Side-chain replacements in an antibody Fv against an ABM domain protein

A glutamine at the end of a helix was the most distinctive residue of this site, because the antibody made hydrogen bonds to both its side chain and its backbone. It belongs to the target, an ABM domain-containing protein from Pseudomonadota. None of these antibodies was made or assayed, so every structure and binding effect is a prediction.

Target sequence: MLLLLAQLQAKTAARGEVKTILERLVASTQDEAGNIFYAVHQQQDQPDNFMVYELYRDQAACDVHLQSEPVTAALQGMEALLENPPVITFCDTLAHTSMKA

Starting Fv: VH: EVQLLESGGGLVQPGGSLRLSCAASGFSFSWSIMSWVRQAPGKGLEWVSSIFWDGINIYYADSVKGRFTISRDNSKNTLYLQMNSLRAEDTAVYYCAREALLDKKPPRFEDVWGQGTTVTVSS VL: QAVLTQPASLSASPGASASLTCTLRSGLSVGDYIIYWYQQKPGSPPQYLLRYLSDSKKQQGSGVPSRFSGSKDASANAGILLISGLQSEDEADYYCMIIQSFRWVFGGGTKLTVL

The predicted pose of the binder on its target:
């Protein structure tokens, strides 16, 4: 499994719009067979900061997601809304718990 | 209106060095993934290297790893390729390319390529 | 083994169709990859034509005629570029590409001759 961790810093006035864009990405990612898990998080004491936790079955699934229209449209739409481009980190998954049923 | 212009090509001896530049305009360079692709005379396309907007996520072809260094200066909208320990096999036209971005309606994903700069490595 | 294999050449008559193949090596499944296609004429940089993941997830390049289309043949493990109504200006080199682990991987290219 492959982790993609994205960190985004919204401009304060645009925080709500960034949240909405990221929530729409959750919905569009639901249809990707190669995505195992996709969650948007907001930092508790720094609410302009968002983290997107993304697990993919393999590298090919991650590559397809990053090249997808919903992702590229979201990045283009957020250009004026973020302080900086997203910070993206790729990790190999070493261990995980079983998902609750 | 999107333009990529490569420069810095030339004739160099084996073992020499050369620095290529790619001047970008007409798009948000600091939000792009940039790549170098080369084509030897009479041969196919070969990807060389890619760099994300942050300058941290960097990837190289095995054939150039350890000899070439990709970099970018987002304040100057410029992509670079530092080529060290050059070999005859590095002789090619070097293209600068931006990875596909959405176009406005209808959505379109489209790579943008420069016209290329020629590197010749010969004694 | 090459990651992507294209036939070196293909000939077809004006007005006919040409089907250019891009075969992934064993161990890779064509269904998992977006297949990018490029046209290159002598002395020019490559020109983006289209990309294809599925019929619902595909994209045509700006100004690329609709007679150019992408598809996949799962049984052959191949991406396909179909050019219908061939014209003399379609004579060019054609490259397929996939992005694999953030690396661009090109096929060897097919020289299309329109006789």

HC and LC mark the antibody's heavy and light chains, each numbered sequentially. The glutamine, target Q67, was held by LC Y36 and LC R51, while CDR-L1 and CDR-L3 followed its helix back to target Q59. The heavy chain covered the next helical stretch, from target E69 to E79, then a loop containing target P85 and P86, and a strand carrying target I88 and F90.

The first trial, LC F102R in CDR-L3, was expected to help, and it became the incumbent. The phenylalanine had rested against target L66 and F90. Arginine kept F90, gave up L66 and formed a hydrogen bond to target Q59, which LC S101 stopped touching. A long aliphatic stem with a polar tip plausibly suited this border between hydrophobic and polar surface.

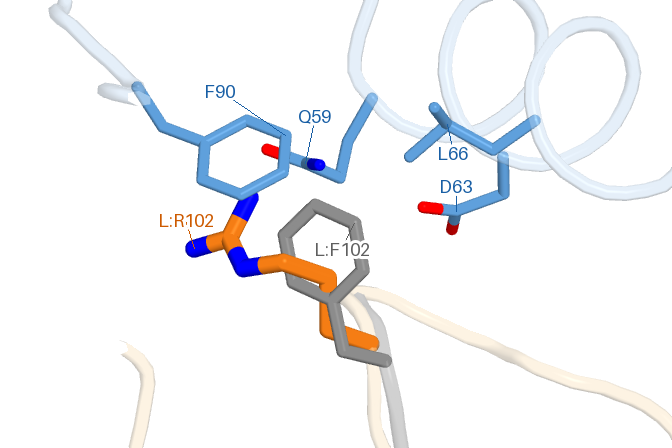
LC F102R, with the old side chain in gray, the new one in orange, and target Q59, D63, L66 and F90 in blue. Dashes in these pictures mark polar contacts in a single prediction; the description keeps to bonds found in a majority of the models.

LC I34L in CDR-L1 was predicted to make little difference, so the incumbent stayed. Isoleucine had touched target V64 and Q67, whereas leucine reached only Q67, and HC L102 also lost contact with target L75. Apparently the position tolerated a differently branched side chain of the same size.

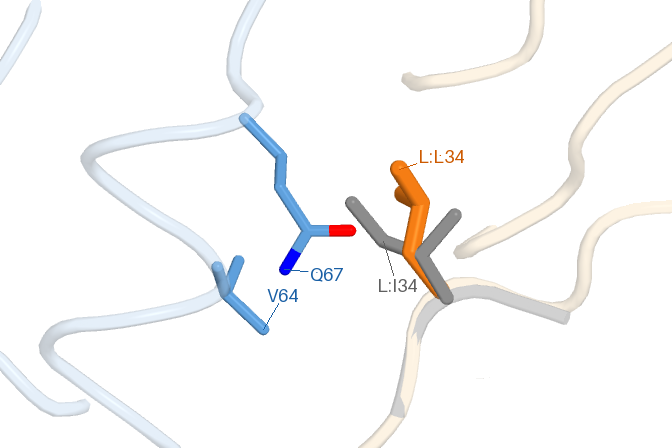
LC I34L beside target V64 and Q67.

The framework replacement LC R51Y was expected to hurt and was set aside. Arginine had donated a hydrogen bond to the backbone of target Q67, a residue that tyrosine only grazed. HC F109 gained contact with Q67, but LC I99 lost it, and the bond from the LC S101 backbone to target D63 also went. Carbonyls exposed at the end of a helix are good partners for arginine, and a rigid ring probably could not stand in for it.

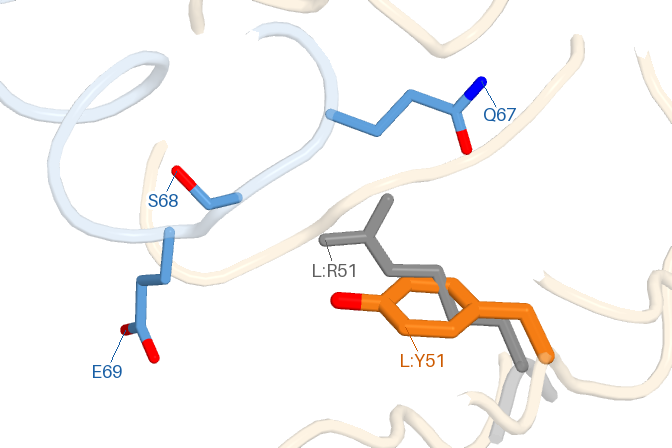
LC R51Y with target Q67, S68 and E69.

In CDR-H1, HC W31H was expected to hurt badly, and tryptophan stayed. Its indole had spread across target E79, L82, P85 and P86, where helix gives way to loop. The histidine variant could not be placed on the target reliably, so there were no new contacts to interpret. I suspect that the smaller, more polar ring was a poor cover for this leucine and proline surface.

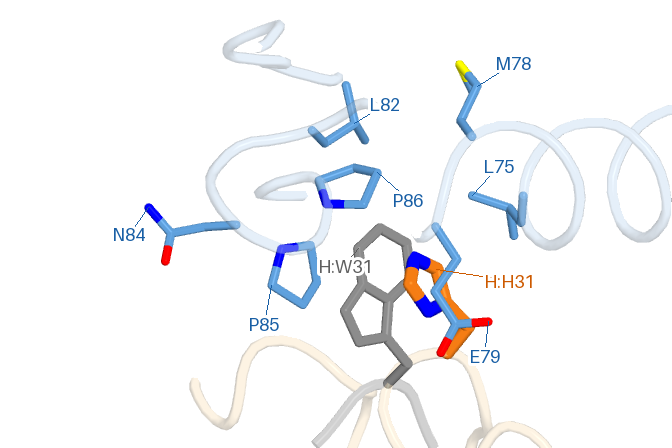
HC W31H among target L75, M78, E79, L82, P85 and P86.

LC R102T was expected to hurt, leaving arginine in place. Threonine merely brushed target Q59 and D63, with neither the hydrogen bond to Q59 nor the contact with target F90. It may have been too short to span the site, and gains elsewhere, including HC F52 against F90 and LC S101 against Q59, evidently did not compensate.

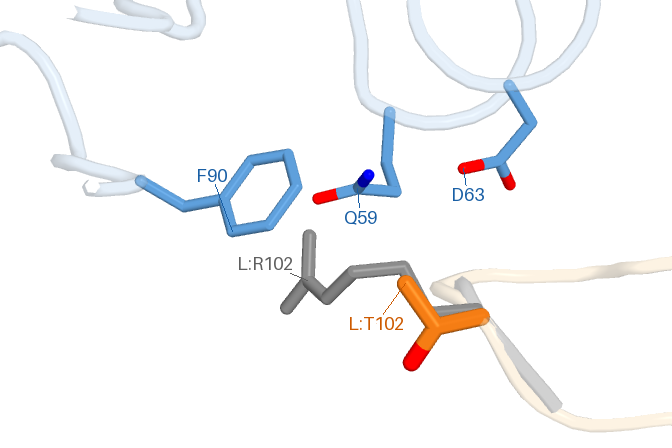
LC R102T near target Q59, D63 and F90.

The next trial, LC R51L, was expected to hurt severely and was dropped. The bond to the target Q67 backbone vanished, and leucine found no lasting contact of its own. LC Y36 and LC I99 also stopped packing against Q67. A short nonpolar side chain cannot serve a carbonyl, and the loss of that bond seemed to loosen the surrounding residues too.

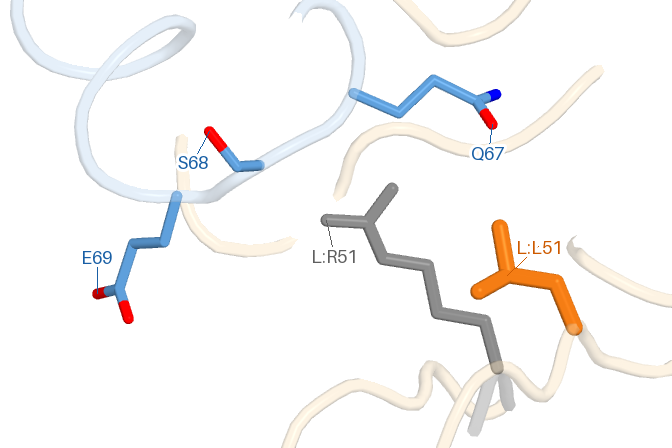
LC R51L with target Q67, S68 and E69.

No real change was expected from LC I99Q in CDR-L3, and isoleucine was retained. Both side chains lay against target Q67, while HC F52 picked up target F90 in the variant. The new amide made no hydrogen bond to the target, which may be why the added polarity bought nothing.

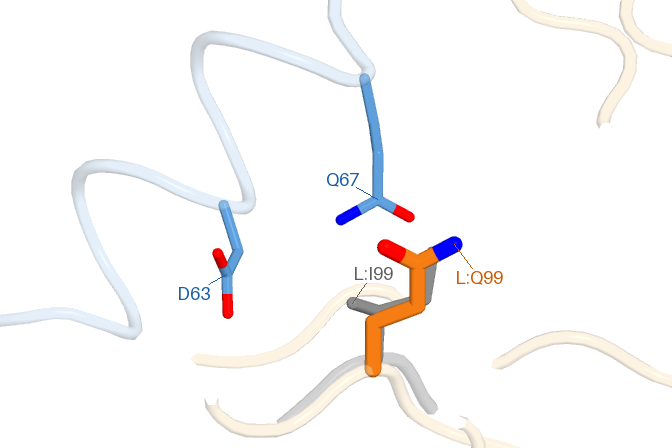
LC I99Q next to target D63 and Q67.

Enlarging a CDR-L1 ring with LC Y33W was expected to hurt, so the incumbent stood. Tryptophan sat on target A60 just as tyrosine had. However, LC R51 lost its bond to the target Q67 backbone, LC Y36 its packing against Q67, and HC W53 its packing against target P86. Alanine offers little extra surface to bury, and the larger ring may simply have nudged the Fv out of position.

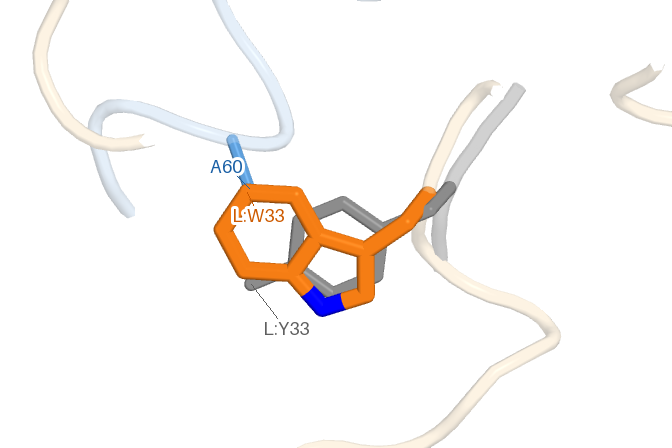
LC Y33W beside target A60.

LC D32W, one residue earlier in that loop, was expected to hurt and was not kept. Aspartate had skimmed target R57, A60 and V64, and tryptophan settled against R57. Meanwhile LC Y36 and LC I99 lost their packing against target Q67, and LC S101 its backbone bond to target D63. Bulk at the rim seemed to cost more central contacts, and removing a negative charge near an arginine may have added to the penalty.

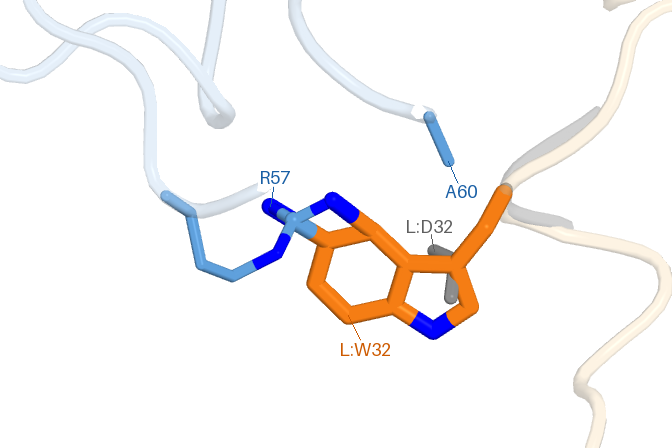
LC D32W with target R57 and A60.

With LC I34W, predicted binding was about the same, and the incumbent was unchanged. Tryptophan preserved isoleucine's contacts with target V64 and Q67 and added a hydrogen bond to the V64 backbone. The contacts did not explain why that extra bond brought no advantage.

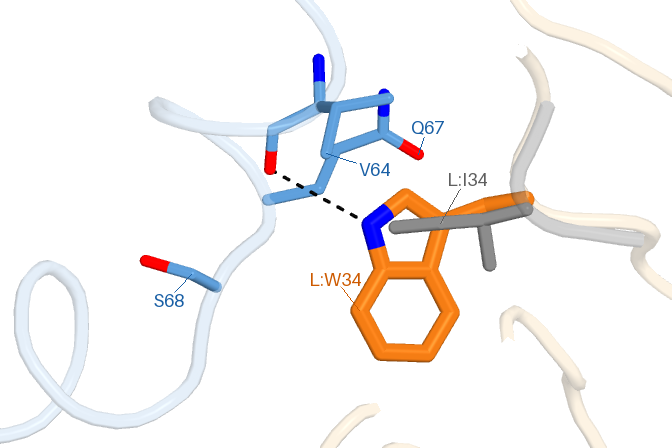
LC I34W alongside target V64, Q67 and S68.

In CDR-H3, HC F109R was expected to hurt and was discarded. Phenylalanine had lain across target E69 and T72. Arginine kept only T72 and formed no salt bridge with E69, despite the opposite charges. This patch seemed to prefer a flat ring against the carbon portions of its side chains.

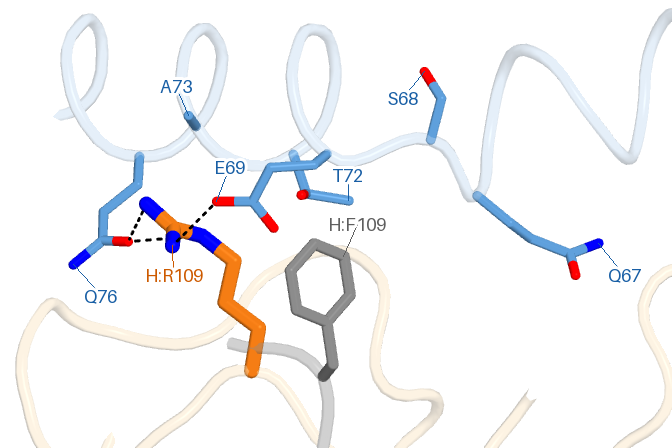
HC F109R among target Q67, S68, E69, T72, A73 and Q76.

LC I34Y was expected to help, and it joined LC R102 in a new incumbent. Tyrosine touched target V64 and Q67, as isoleucine had. Farther away, HC W31 and HC W53 took over contact with target L75 from HC L102, and LC R102 left target F90. Size alone was no explanation, since tryptophan had been neutral. Tyrosine may have fitted the helix in a way that reseated the Fv, but the local contacts did not settle the matter.

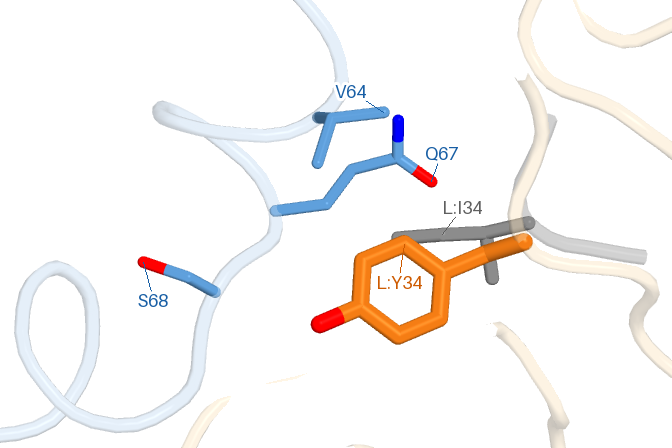
LC I34Y alongside target V64, Q67 and S68.

HC F109S was expected to hurt relative to this incumbent, so phenylalanine remained. Serine lost target E69 and T72 and made no stable contact in their place. LC L53 gained target V64, but HC W31 lost target N84 and HC W53 lost target L75. Taken with the arginine result, this suggested that the ring's coverage mattered.

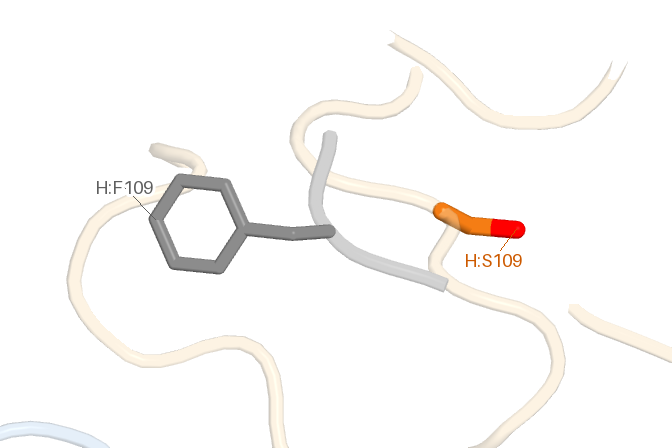
HC F109S, with the earlier binder overlaid on the new pose and no target residue near enough to draw.

LC R102N was expected neither to help nor to hurt, and arginine was carried forward. In this incumbent the arginine formed a salt bridge with target D63, whereas asparagine only brushed target D63, L66 and F90. The contacts did not explain why that loss was tolerated. Threonine had been tried in a different background, but the asparagine result made shortness alone a doubtful explanation for its penalty.

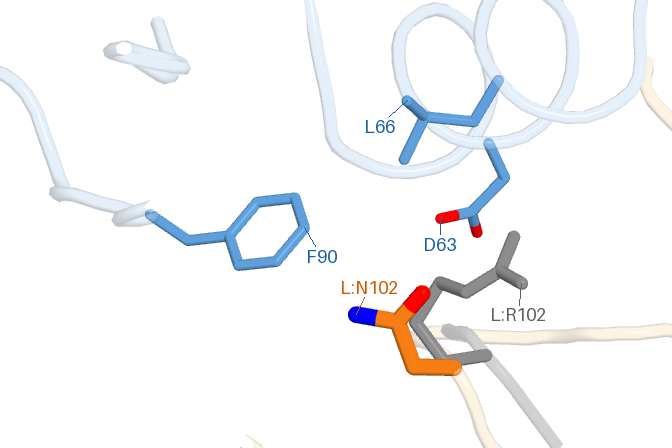
LC R102N near target D63, L66 and F90.

The CDR-H2 replacement HC F52W was expected to help and entered the incumbent. Phenylalanine had touched only target F90, while tryptophan covered both I88 and F90. LC R102 regained F90 and HC L102 gained target T72, although HC W31 and HC W53 lost target L75, and HC W31 also lost target N84. Alternate residues of a strand point the same way, so I88 and F90 probably offered a continuous hydrophobic surface wide enough for an indole.

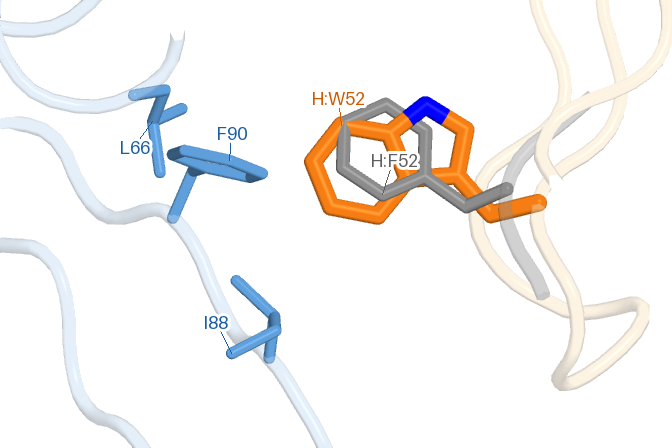
HC F52W with target L66, I88 and F90.

The best design of the series therefore carried LC F102R, LC I34Y and HC F52W. It ranked far above the start in predicted binding, and its interface was modelled with confidence.

Final Fv: VH: EVQLLESGGGLVQPGGSLRLSCAASGFSFSWSIMSWVRQAPGKGLEWVSSIWWDGINIYYADSVKGRFTISRDNSKNTLYLQMNSLRAEDTAVYYCAREALLDKKPPRFEDVWGQGTTVTVSS VL: QAVLTQPASLSASPGASASLTCTLRSGLSVGDYYIYWYQQKPGSPPQYLLRYLSDSKKQQGSGVPSRFSGSKDASANAGILLISGLQSEDEADYYCMIIQSRRWVFGGGTKLTVL

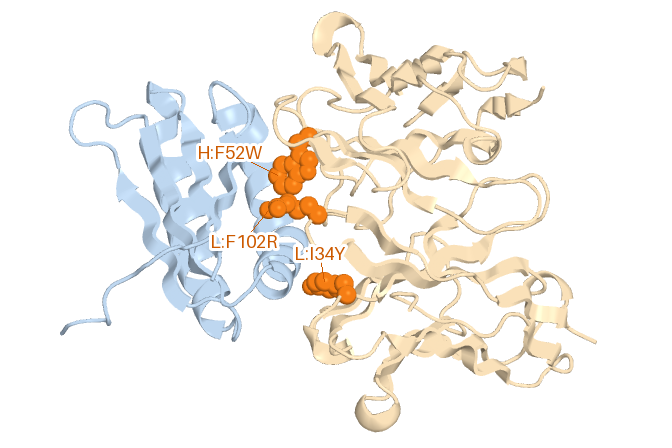
The final complex, with the target in pale blue, the binder in pale orange and the side chains that differ from the start as orange spheres.

Overall, the predictions favored broad aromatic side chains on the heavy chain: HC W31 over target L82, P85 and P86, HC W52 over target I88 and F90, and HC F109 across target E69 and T72. HC W53 and HC N57 added hydrogen bonds to the target backbone, though neither was varied. On the light chain, they favored an intact cluster around target Q67, with LC R51 bonded to its backbone and LC Y36 alongside. Tyrosine was preferred at LC 34, and arginine at LC 102, where asparagine did about as well. LC 99 accepted either isoleucine or glutamine.

The replacements to avoid, by these predictions, were above all histidine at HC 31 and leucine at LC 51. Tyrosine at LC 51, threonine at LC 102, and arginine or serine at HC 109 were also disfavored. Extra bulk was favored where the target's strand had more hydrophobic surface to cover, but not at LC 32 or LC 33, where tryptophan came with a looser modelled hold on target Q67.